# Side-chain preferences at a nanobody interface with NblA

The target was the phycobilisome degradation protein NblA from Cyanobacteriota.

Target sequence: MNVISQIAKQALATGYLTLEAEERLRLLLQQTEYGLEDFQAFMLLQKEAMKGRVRQESRELWRSHQHITAAV

Starting nanobody sequence: QVQLQESGGGLVQPGSSLRLSCAASGFRFQFFAMHWVRQAPGKGPEWVSSISWDGSVTNYATSVKGRFSISRDNPSKTLYLQMNSLRPEDSAVYYCAASLNFLADEPLPGLAYRGQGTQVTVSS

Backbone model:
């Protein structure tokens, strides 16, 4: 079962990456070998998050801490 | 061992251009999102720009959008920042950084590798 792919695909489907999901991805990506499916799903998530199509809880909290005006 | 080394900074006049480079080694550069962060004296770090693993997605801080352009060359493991129409408020030490966790989070000094930095000073 491709856990990295499952987490990434869920975030892509909902458009939202929680702190918990992000932390799990960080740990898994550092500690496990990845299959092709895991790699492809994570790389797509990276690009979609950078485009703003996936909101990241961590970025929203960080921006609130830095008092940055809402950015798109 | 991960190494990032910035270069290309200097002392320039307002309106000038500079191109910063960041040479990377010791990690699989082509799979990481890369970032530029700058820090002026007496201030905290400020995110400048990010670029996706394949270069197809780029983001910029509002203060530099339209003037700065981030790019990368994965075969040479090099990250670039083209800085145009430089202003005195752009003066800072510029650092490149990698997201070792594969997600393109906005980098903070304690969360990602960064190099020694390259000084950019814009003054008349």
């Amino acid at each position: 079962m491709n856990v990295i792919s499952q987490i990434a695909k869920q975030a892509l489907a909902t458009g939202y990456l929680t702190l918990e999901a992000e932390e799990r991805l960080r740990l898994l990506l550092q500690q496990t070998e990845y299959g092709l499916e895991d790699f492809q799903a994570f790389m797509l998530l990276q690009k979609e998050a950078m485009k703003g199509r996936v909101r990241q809880e961590s970025r929203e909290l960080w921006r609130s801490h830095q008092h940055i005006t809402a950015a798109v | 061992q991960v190494q990032l080394q910035e270069s290309g900074g200097g002392l320039v006049q307002p309106g000038s251009s500079l191109r910063l480079s960041c040479a990377a080694s010791g990690f699989r550069f082509q799979f990481f999102a890369m970032h530029w962060v700058r820090q002026a004296p007496g201030k905290g770090p400020e995110w400048v720009s990010s670029i996706s693993w394949d270069g197809s997605v780029t983001n910029y801080a509002t203060s530099v959008k339209g003037r700065f352009s981030i790019s990368r060359d994965n075969p040479s493991k090099t990250l670039y920042l083209q800085m145009n129409s430089l202003r005195p408020e752009d003066s800072a030490v510029y650092y490149c950084a990698a997201s070792l966790n594969f997600l393109a989070d906005e980098p903070l000094p304690g969360l990602a590798y960064r190099g020694q930095g390259t000084q950019v000073t814009v003054s008349s």

All structures were predicted, and every binding outcome was computed from them rather than measured.

## CDR1 and CDR2 along the target's Leu29 to Lys47 stretch

Changing the binder's tryptophan 53 to methionine (numbering is sequential along each chain) was predicted to improve binding greatly. The starting design had no reliable pose, whereas Met53, in CDR2, lay against the target's Phe39, Phe42, Met43 and Gln46 and hydrogen-bonded to Gln46 through its backbone. A flexible, nonpolar side chain plausibly suited this largely hydrophobic patch, although what tryptophan had done there could not be seen. The variant became the running best.

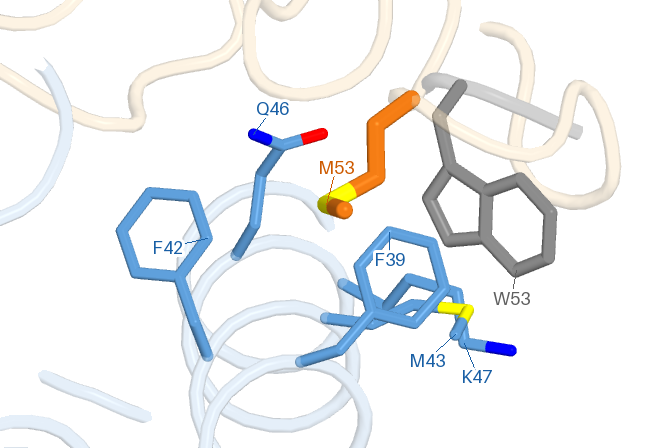
Tryptophan 53 to methionine, with the old side chain in gray, the new one in orange, and target residues Phe39, Phe42, Met43, Gln46 and Lys47 in blue. Here and below, any dashes link polar atoms that lie close in one sampled model; the text follows the consensus of the predictions, so the two can differ.

The neighbouring edit, aspartate 54 to tyrosine, severely impaired predicted binding. Asp54 had touched the target's Met43 and formed a salt bridge with Lys47, and with tyrosine the binder could not be placed reliably. Loss of the charge pair, added bulk or both may have been responsible.

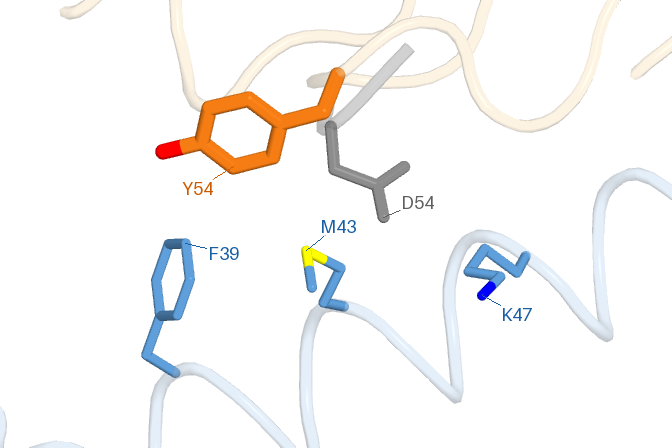
Aspartate 54 to tyrosine beside the target's Phe39, Met43 and Lys47.

In CDR1, phenylalanine 31 to asparagine was predicted to impair binding greatly. The ring had nestled among the target's Leu29, Tyr34, Phe39 and Phe42, while its backbone bonded to Gln46. No dependable complex remained, probably because a small polar amide could not cover so aromatic a surface.

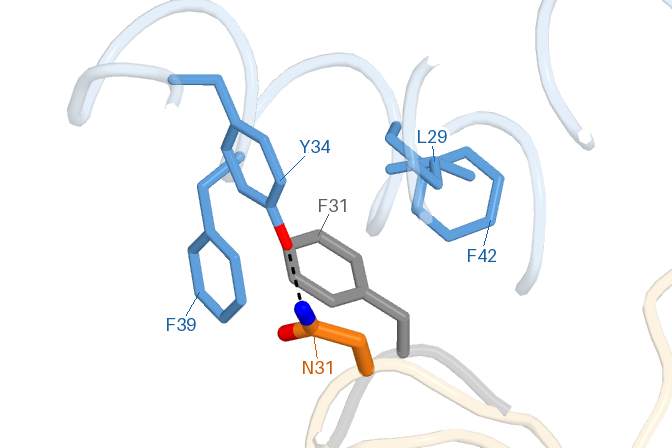
Phenylalanine 31 to asparagine among the target's Leu29, Tyr34, Phe39 and Phe42.

Arginine 28 to lysine, also in CDR1, impaired modelled binding. Arginine had hydrogen-bonded to the target backbone at Leu29 and Thr32 and leaned on Tyr34. Lysine kept only the Leu29 bond, and the binder's Ala33 lost contact with the target's Gln46. Positive charge alone apparently could not replace the broad guanidinium group with its several hydrogen-bond donors.

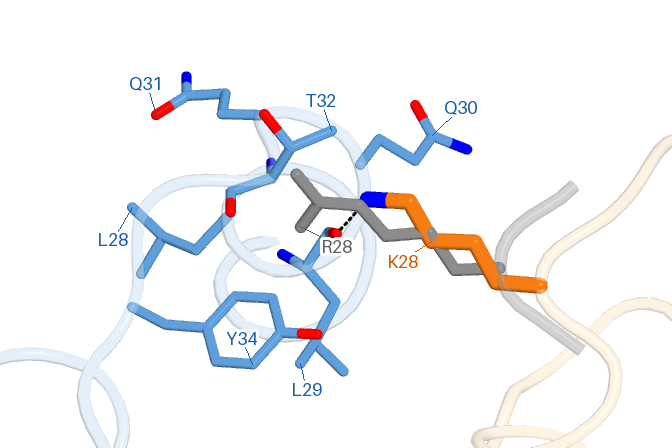
Arginine 28 to lysine near the target's Leu29, Thr32 and Tyr34.

One variant combined phenylalanine 31 to glutamine and alanine 33 to glycine in CDR1 with phenylalanine 102 to asparagine and glutamate 106 to arginine in CDR3. It was predicted to impair binding severely and gave no trustworthy pose. In the running best, Phe31 had occupied the target's aromatic patch, Ala33 had met Gln46, Phe102 had grazed Glu22 and Gln56, and Glu106 had paired with Arg59. Ring removal and charge reversal were both plausible costs, but their shares could not be separated.

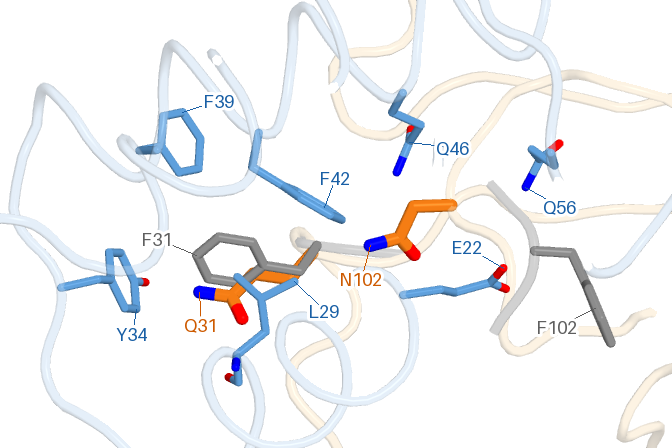
Phenylalanine 31 to glutamine and phenylalanine 102 to asparagine, overlaid on the earlier pose, with target residues including Tyr34, Phe39, Phe42 and Gln56.

Predicted binding improved when arginine 28 was changed to alanine. Ala28 gave up the bond to the target's Thr32 but sat against Leu29 and Tyr34, with a backbone-to-backbone hydrogen bond to Leu29. The pose shifted, bringing the binder's Val2, Gln30 and Phe31 onto the target's Gln30, Phe39 and Asp38, respectively. Meanwhile, the target's Gln46 lost its bond to Phe31 and its contact with Ala33, and its Met50 parted from the binder's Ser52. A small side chain may have let the loop settle more favorably. Ala28 joined Met53 in the running best.

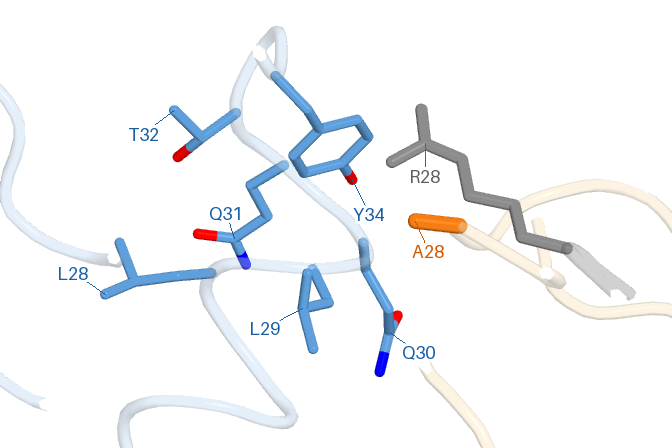
Arginine 28 to alanine near the target's Leu29, Thr32 and Tyr34.

## CDR3 and the edge of CDR1

Changing phenylalanine 102 to leucine greatly impaired computed binding. In the shifted pose, this CDR3 ring was surrounded by the target's Leu17, Phe42, Leu45, Gln46, Ala49 and Gln56, and its backbone bonded to Gln56. Leucine yielded no credible complex, suggesting that the pocket needed the ring's size or flatness as well as its hydrophobicity.

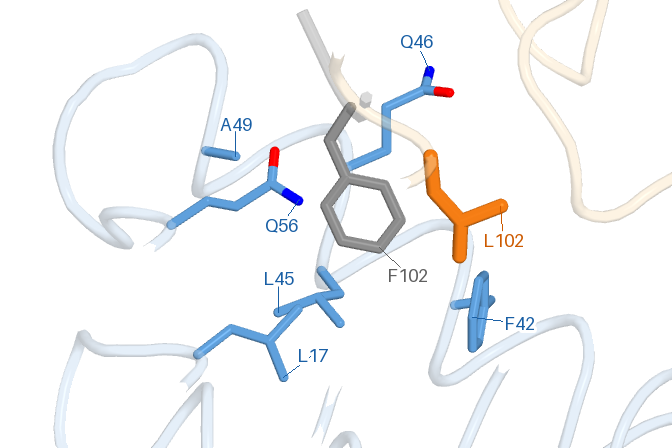
Phenylalanine 102 to leucine, overlaid on the earlier pose, with the target's Leu17, Phe42, Leu45, Gln46, Ala49 and Gln56.

Glycine 26 to leucine, in CDR1, was predicted to impair binding. Both residues merely brushed the target's Gln30, so the contacts did not explain the difference.

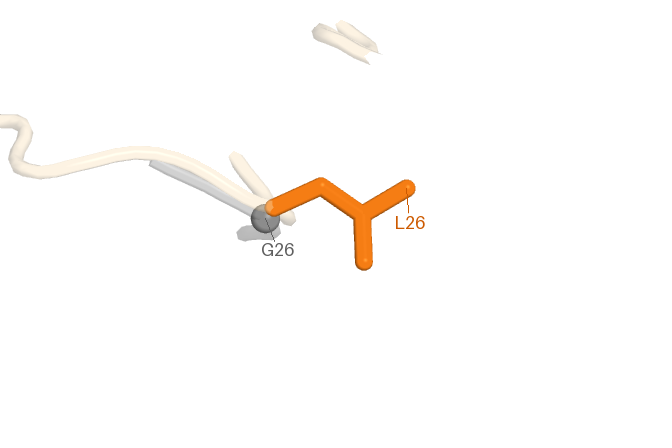
Glycine 26 to leucine, with no target residue near enough to be drawn.

With asparagine 101 changed to serine in CDR3, modelled binding was severely impaired. Asn101 had made only glancing contact with the target's Gln56 and Arg59, yet the serine variant had no reliable placement. Such slight contacts could not account for this, and a role in shaping the loop remained conjecture.

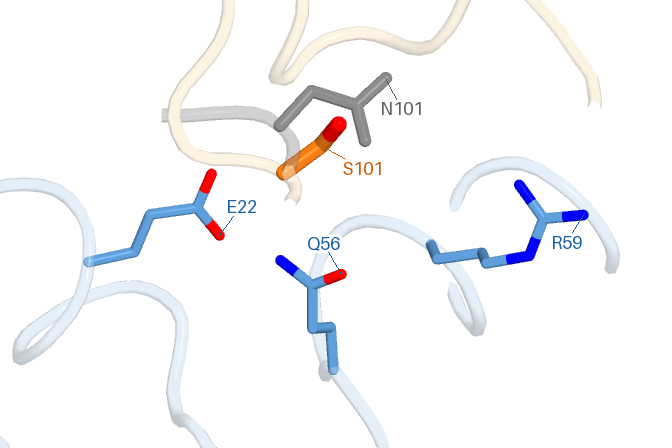
Asparagine 101 to serine near the target's Glu22, Gln56 and Arg59.

Alanine 28 to valine left predicted binding essentially unchanged. Valine preserved the backbone bond to the target's Leu29 and the packing against Leu29 and Tyr34. The site appeared to accept either small nonpolar residue, and the running best kept alanine.

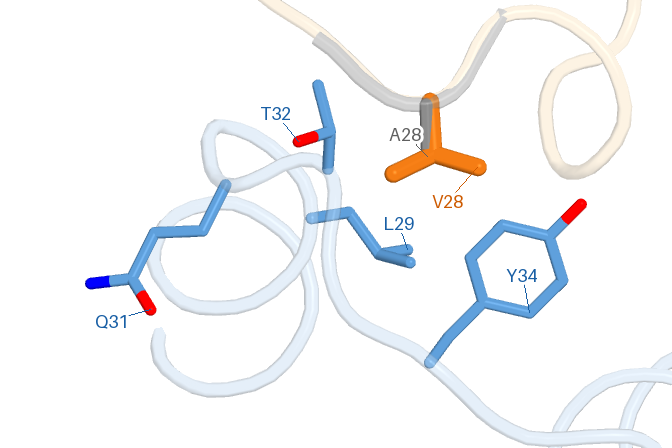
Alanine 28 to valine beside the target's Leu29, Gln31, Thr32 and Tyr34.

The CDR3 edit leucine 100 to phenylalanine was predicted to impair binding greatly. Leucine had rested on the target's Arg26 and Phe42, with a backbone hydrogen bond to Gln56. Phenylalanine reached Leu17, Glu22, Leu25 and Phe42, but the pose moved and both binder residues 100 and 102 lost their backbone bonds to Gln56. The larger ring seemed to gain its packing by displacing the loop from this anchor.

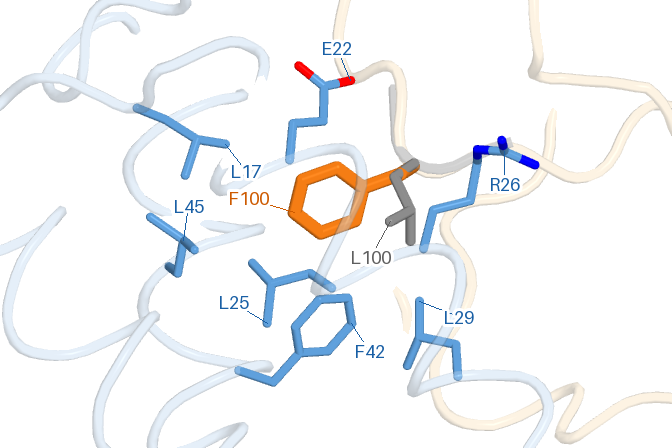
Leucine 100 to phenylalanine with target residues including Leu17, Glu22, Leu25, Arg26 and Phe42.

Further along CDR3, leucine 103 to tyrosine impaired predicted binding. Tyrosine retained leucine's contacts with the target's Met50 and Arg59, added packing on Ala49, and hydrogen-bonded to the backbone of Ala49 and Val54. These gains did not explain the outcome, and showed that a richer set of contacts need not mean a better design.

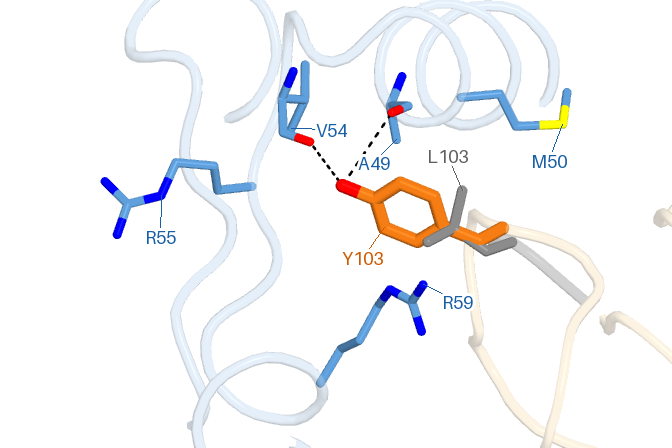
Leucine 103 to tyrosine beside the target's Ala49, Met50, Val54, Arg55 and Arg59.

## The three loops across the target's helices

Four edits were made together: glutamine 30 to asparagine in CDR1, serine 52 to asparagine and methionine 53 to tryptophan in CDR2, and proline 109 to glycine in CDR3. The combination was predicted to improve binding. Where the binder's Gln30 had pressed on the target's Phe39, Asn30 only skimmed Tyr34, Phe39 and Met43. Position 52 traded a faint contact with the target's Gln46 for one with Met50, and Gly109 loosened proline's contact with Trp62. Trp53 kept the packing on the target's Phe39, Met43 and Gln46, without methionine's Phe42 contact or backbone bond.

The clearest gains lay elsewhere. The binder's Phe31 exchanged the target's Asp38 for Met43 and recovered its backbone bond to Gln46, while Asp105 gained a salt bridge with the target's Arg63. No single edit could be credited, but the return of tryptophan suggested that its suitability at position 53 depended on the surrounding sequence. All four edits entered the running best.

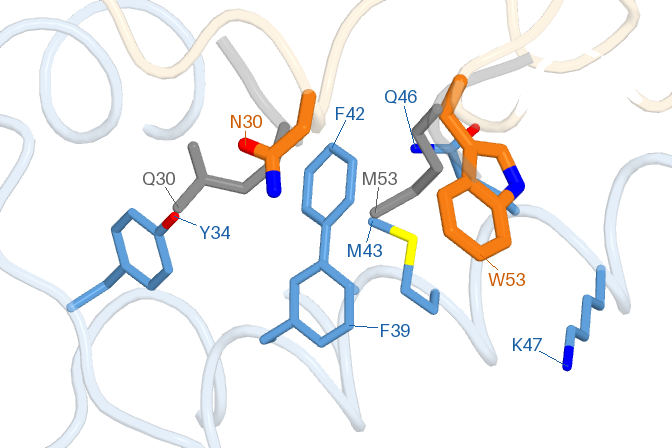
Methionine 53 to tryptophan and glutamine 30 to asparagine with target residues including Tyr34, Phe39, Met43 and Gln46.

Tryptophan 53 to arginine, together with the CDR3 edits leucine 100 to histidine, leucine 103 to isoleucine and glycine 110 to serine, greatly impaired computed binding and left no dependable pose. Trp53 had covered the target's Phe39, Met43 and Gln46, and Leu100 had met Glu22 and Arg26 while bonding to Gln56. Leu103 had lain on the target's Met50 and Arg59, and Gly110 had grazed Trp62. Putting charged or polar groups in place of nonpolar ones may have contributed, although no edit was isolated.

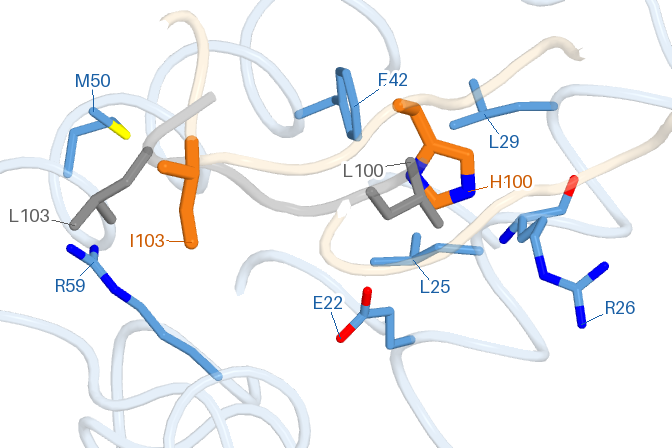
Leucine 100 to histidine and leucine 103 to isoleucine with target residues including Glu22, Arg26, Met50 and Arg59.

Another variant carried glycine 26 to arginine, phenylalanine 27 to arginine, leucine 100 to phenylalanine and phenylalanine 102 to tyrosine. Its predicted binding was severely impaired, and it could not be placed with confidence. In CDR1, Phe27 had rested on the target's Gln30, which Gly26 scarcely reached, while Leu100 and Phe102 had both bonded to Gln56. Phe100 had already been unfavorable alone, and a hydroxyl might have fitted poorly in the mostly nonpolar pocket around position 102, but the arginines could also have mattered.

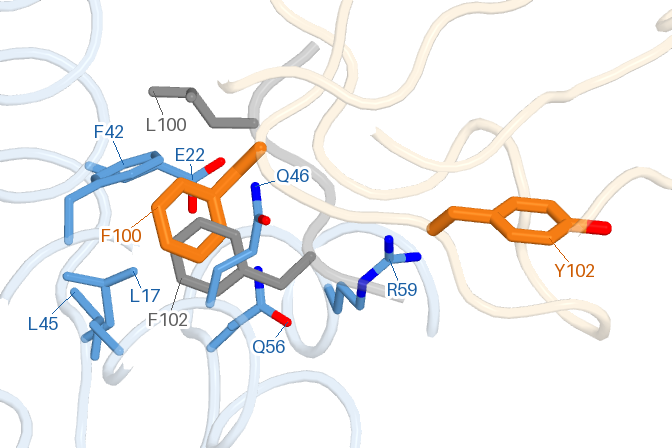
Leucine 100 to phenylalanine and phenylalanine 102 to tyrosine with target residues including Leu17, Phe42, Leu45 and Gln56.

Combining alanine 28 to serine, asparagine 30 to glutamate, phenylalanine 31 to leucine and asparagine 101 to aspartate was predicted to impair binding greatly, with no credible complex emerging. Ala28 and Phe31 had shared the target's Leu29 and Tyr34, and Phe31 had extended to Phe39, Phe42 and Met43, whereas both asparagines had touched the target only lightly. Single edits at positions 31 and 101 had each been costly, so the loss could not be assigned to the ring alone.

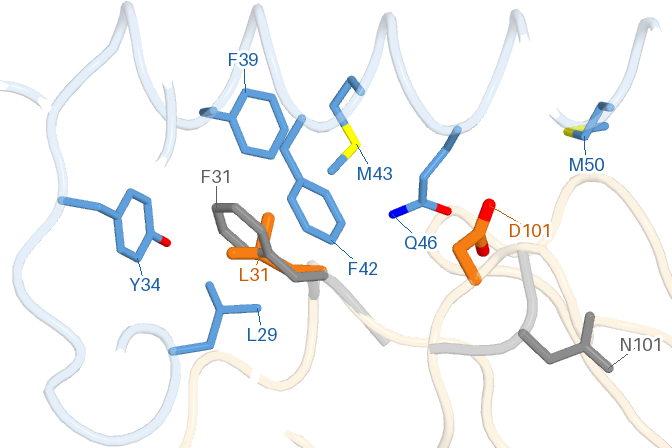
Phenylalanine 31 to leucine and asparagine 101 to aspartate, overlaid on the earlier pose, with target residues including Leu29, Tyr34, Phe39 and Phe42.

At the end of CDR3, tyrosine 113 to proline severely impaired modelled binding. Tyrosine had both packed against and hydrogen-bonded to the target's Arg26 and Gln30, and the proline variant lacked a reliable pose. Proline offered neither the reach nor the hydroxyl, and may also have distorted the backbone.

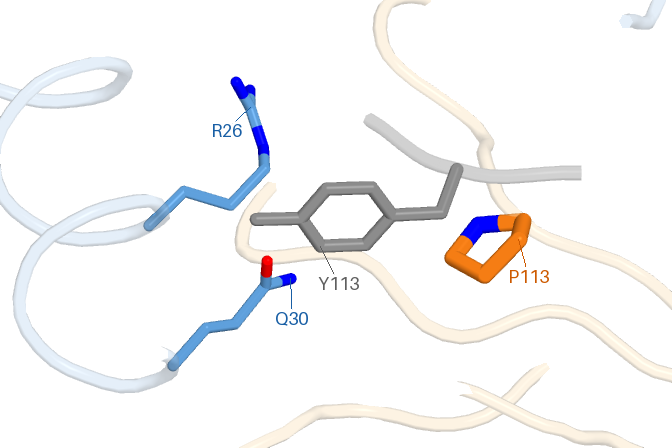
Tyrosine 113 to proline beside the target's Arg26 and Gln30.

## The interface as a whole

The best design overall differed from the start by arginine 28 to alanine, glutamine 30 to asparagine, serine 52 to asparagine and proline 109 to glycine. It was predicted to bind far better than the start, with moderate confidence in the modelled interface.

Final nanobody sequence: QVQLQESGGGLVQPGSSLRLSCAASGFAFNFFAMHWVRQAPGKGPEWVSSINWDGSVTNYATSVKGRFSISRDNPSKTLYLQMNSLRPEDSAVYYCAASLNFLADEPLGGLAYRGQGTQVTVSS

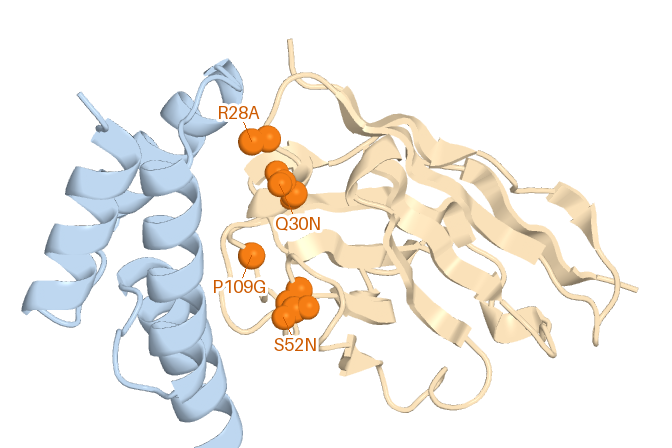
The final complex, with the target in pale blue, the binder in pale orange, and side chains that differ from the start as orange spheres.

The predictions favored a binder with phenylalanine at positions 31 and 102, the first on the target's Tyr34, Phe39 and Phe42 patch and the second in the pocket lined by Leu17, Phe42 and Leu45. They also favored a small nonpolar residue at 28, leucines at 100 and 103, and a large hydrophobic residue at 53, either methionine or tryptophan according to context. Polar contacts framed this core: the binder's backbone at 100 and 102 bonded to the target's Gln56, Tyr113 to Arg26 and Gln30, and Asp105 paired with Arg59 and Arg63. Asp105 was never varied, nor was Leu108, which lay against the target's Trp62, Arg63 and Gln66.

The same predictions disfavored removing either core ring, enlarging Leu100 or Leu103 to an aromatic residue, replacing Asp54 with tyrosine, or placing proline at 113. They also favored keeping the binder's Gly26 and Asn101, where sparse contact with the target did not mean freedom to change.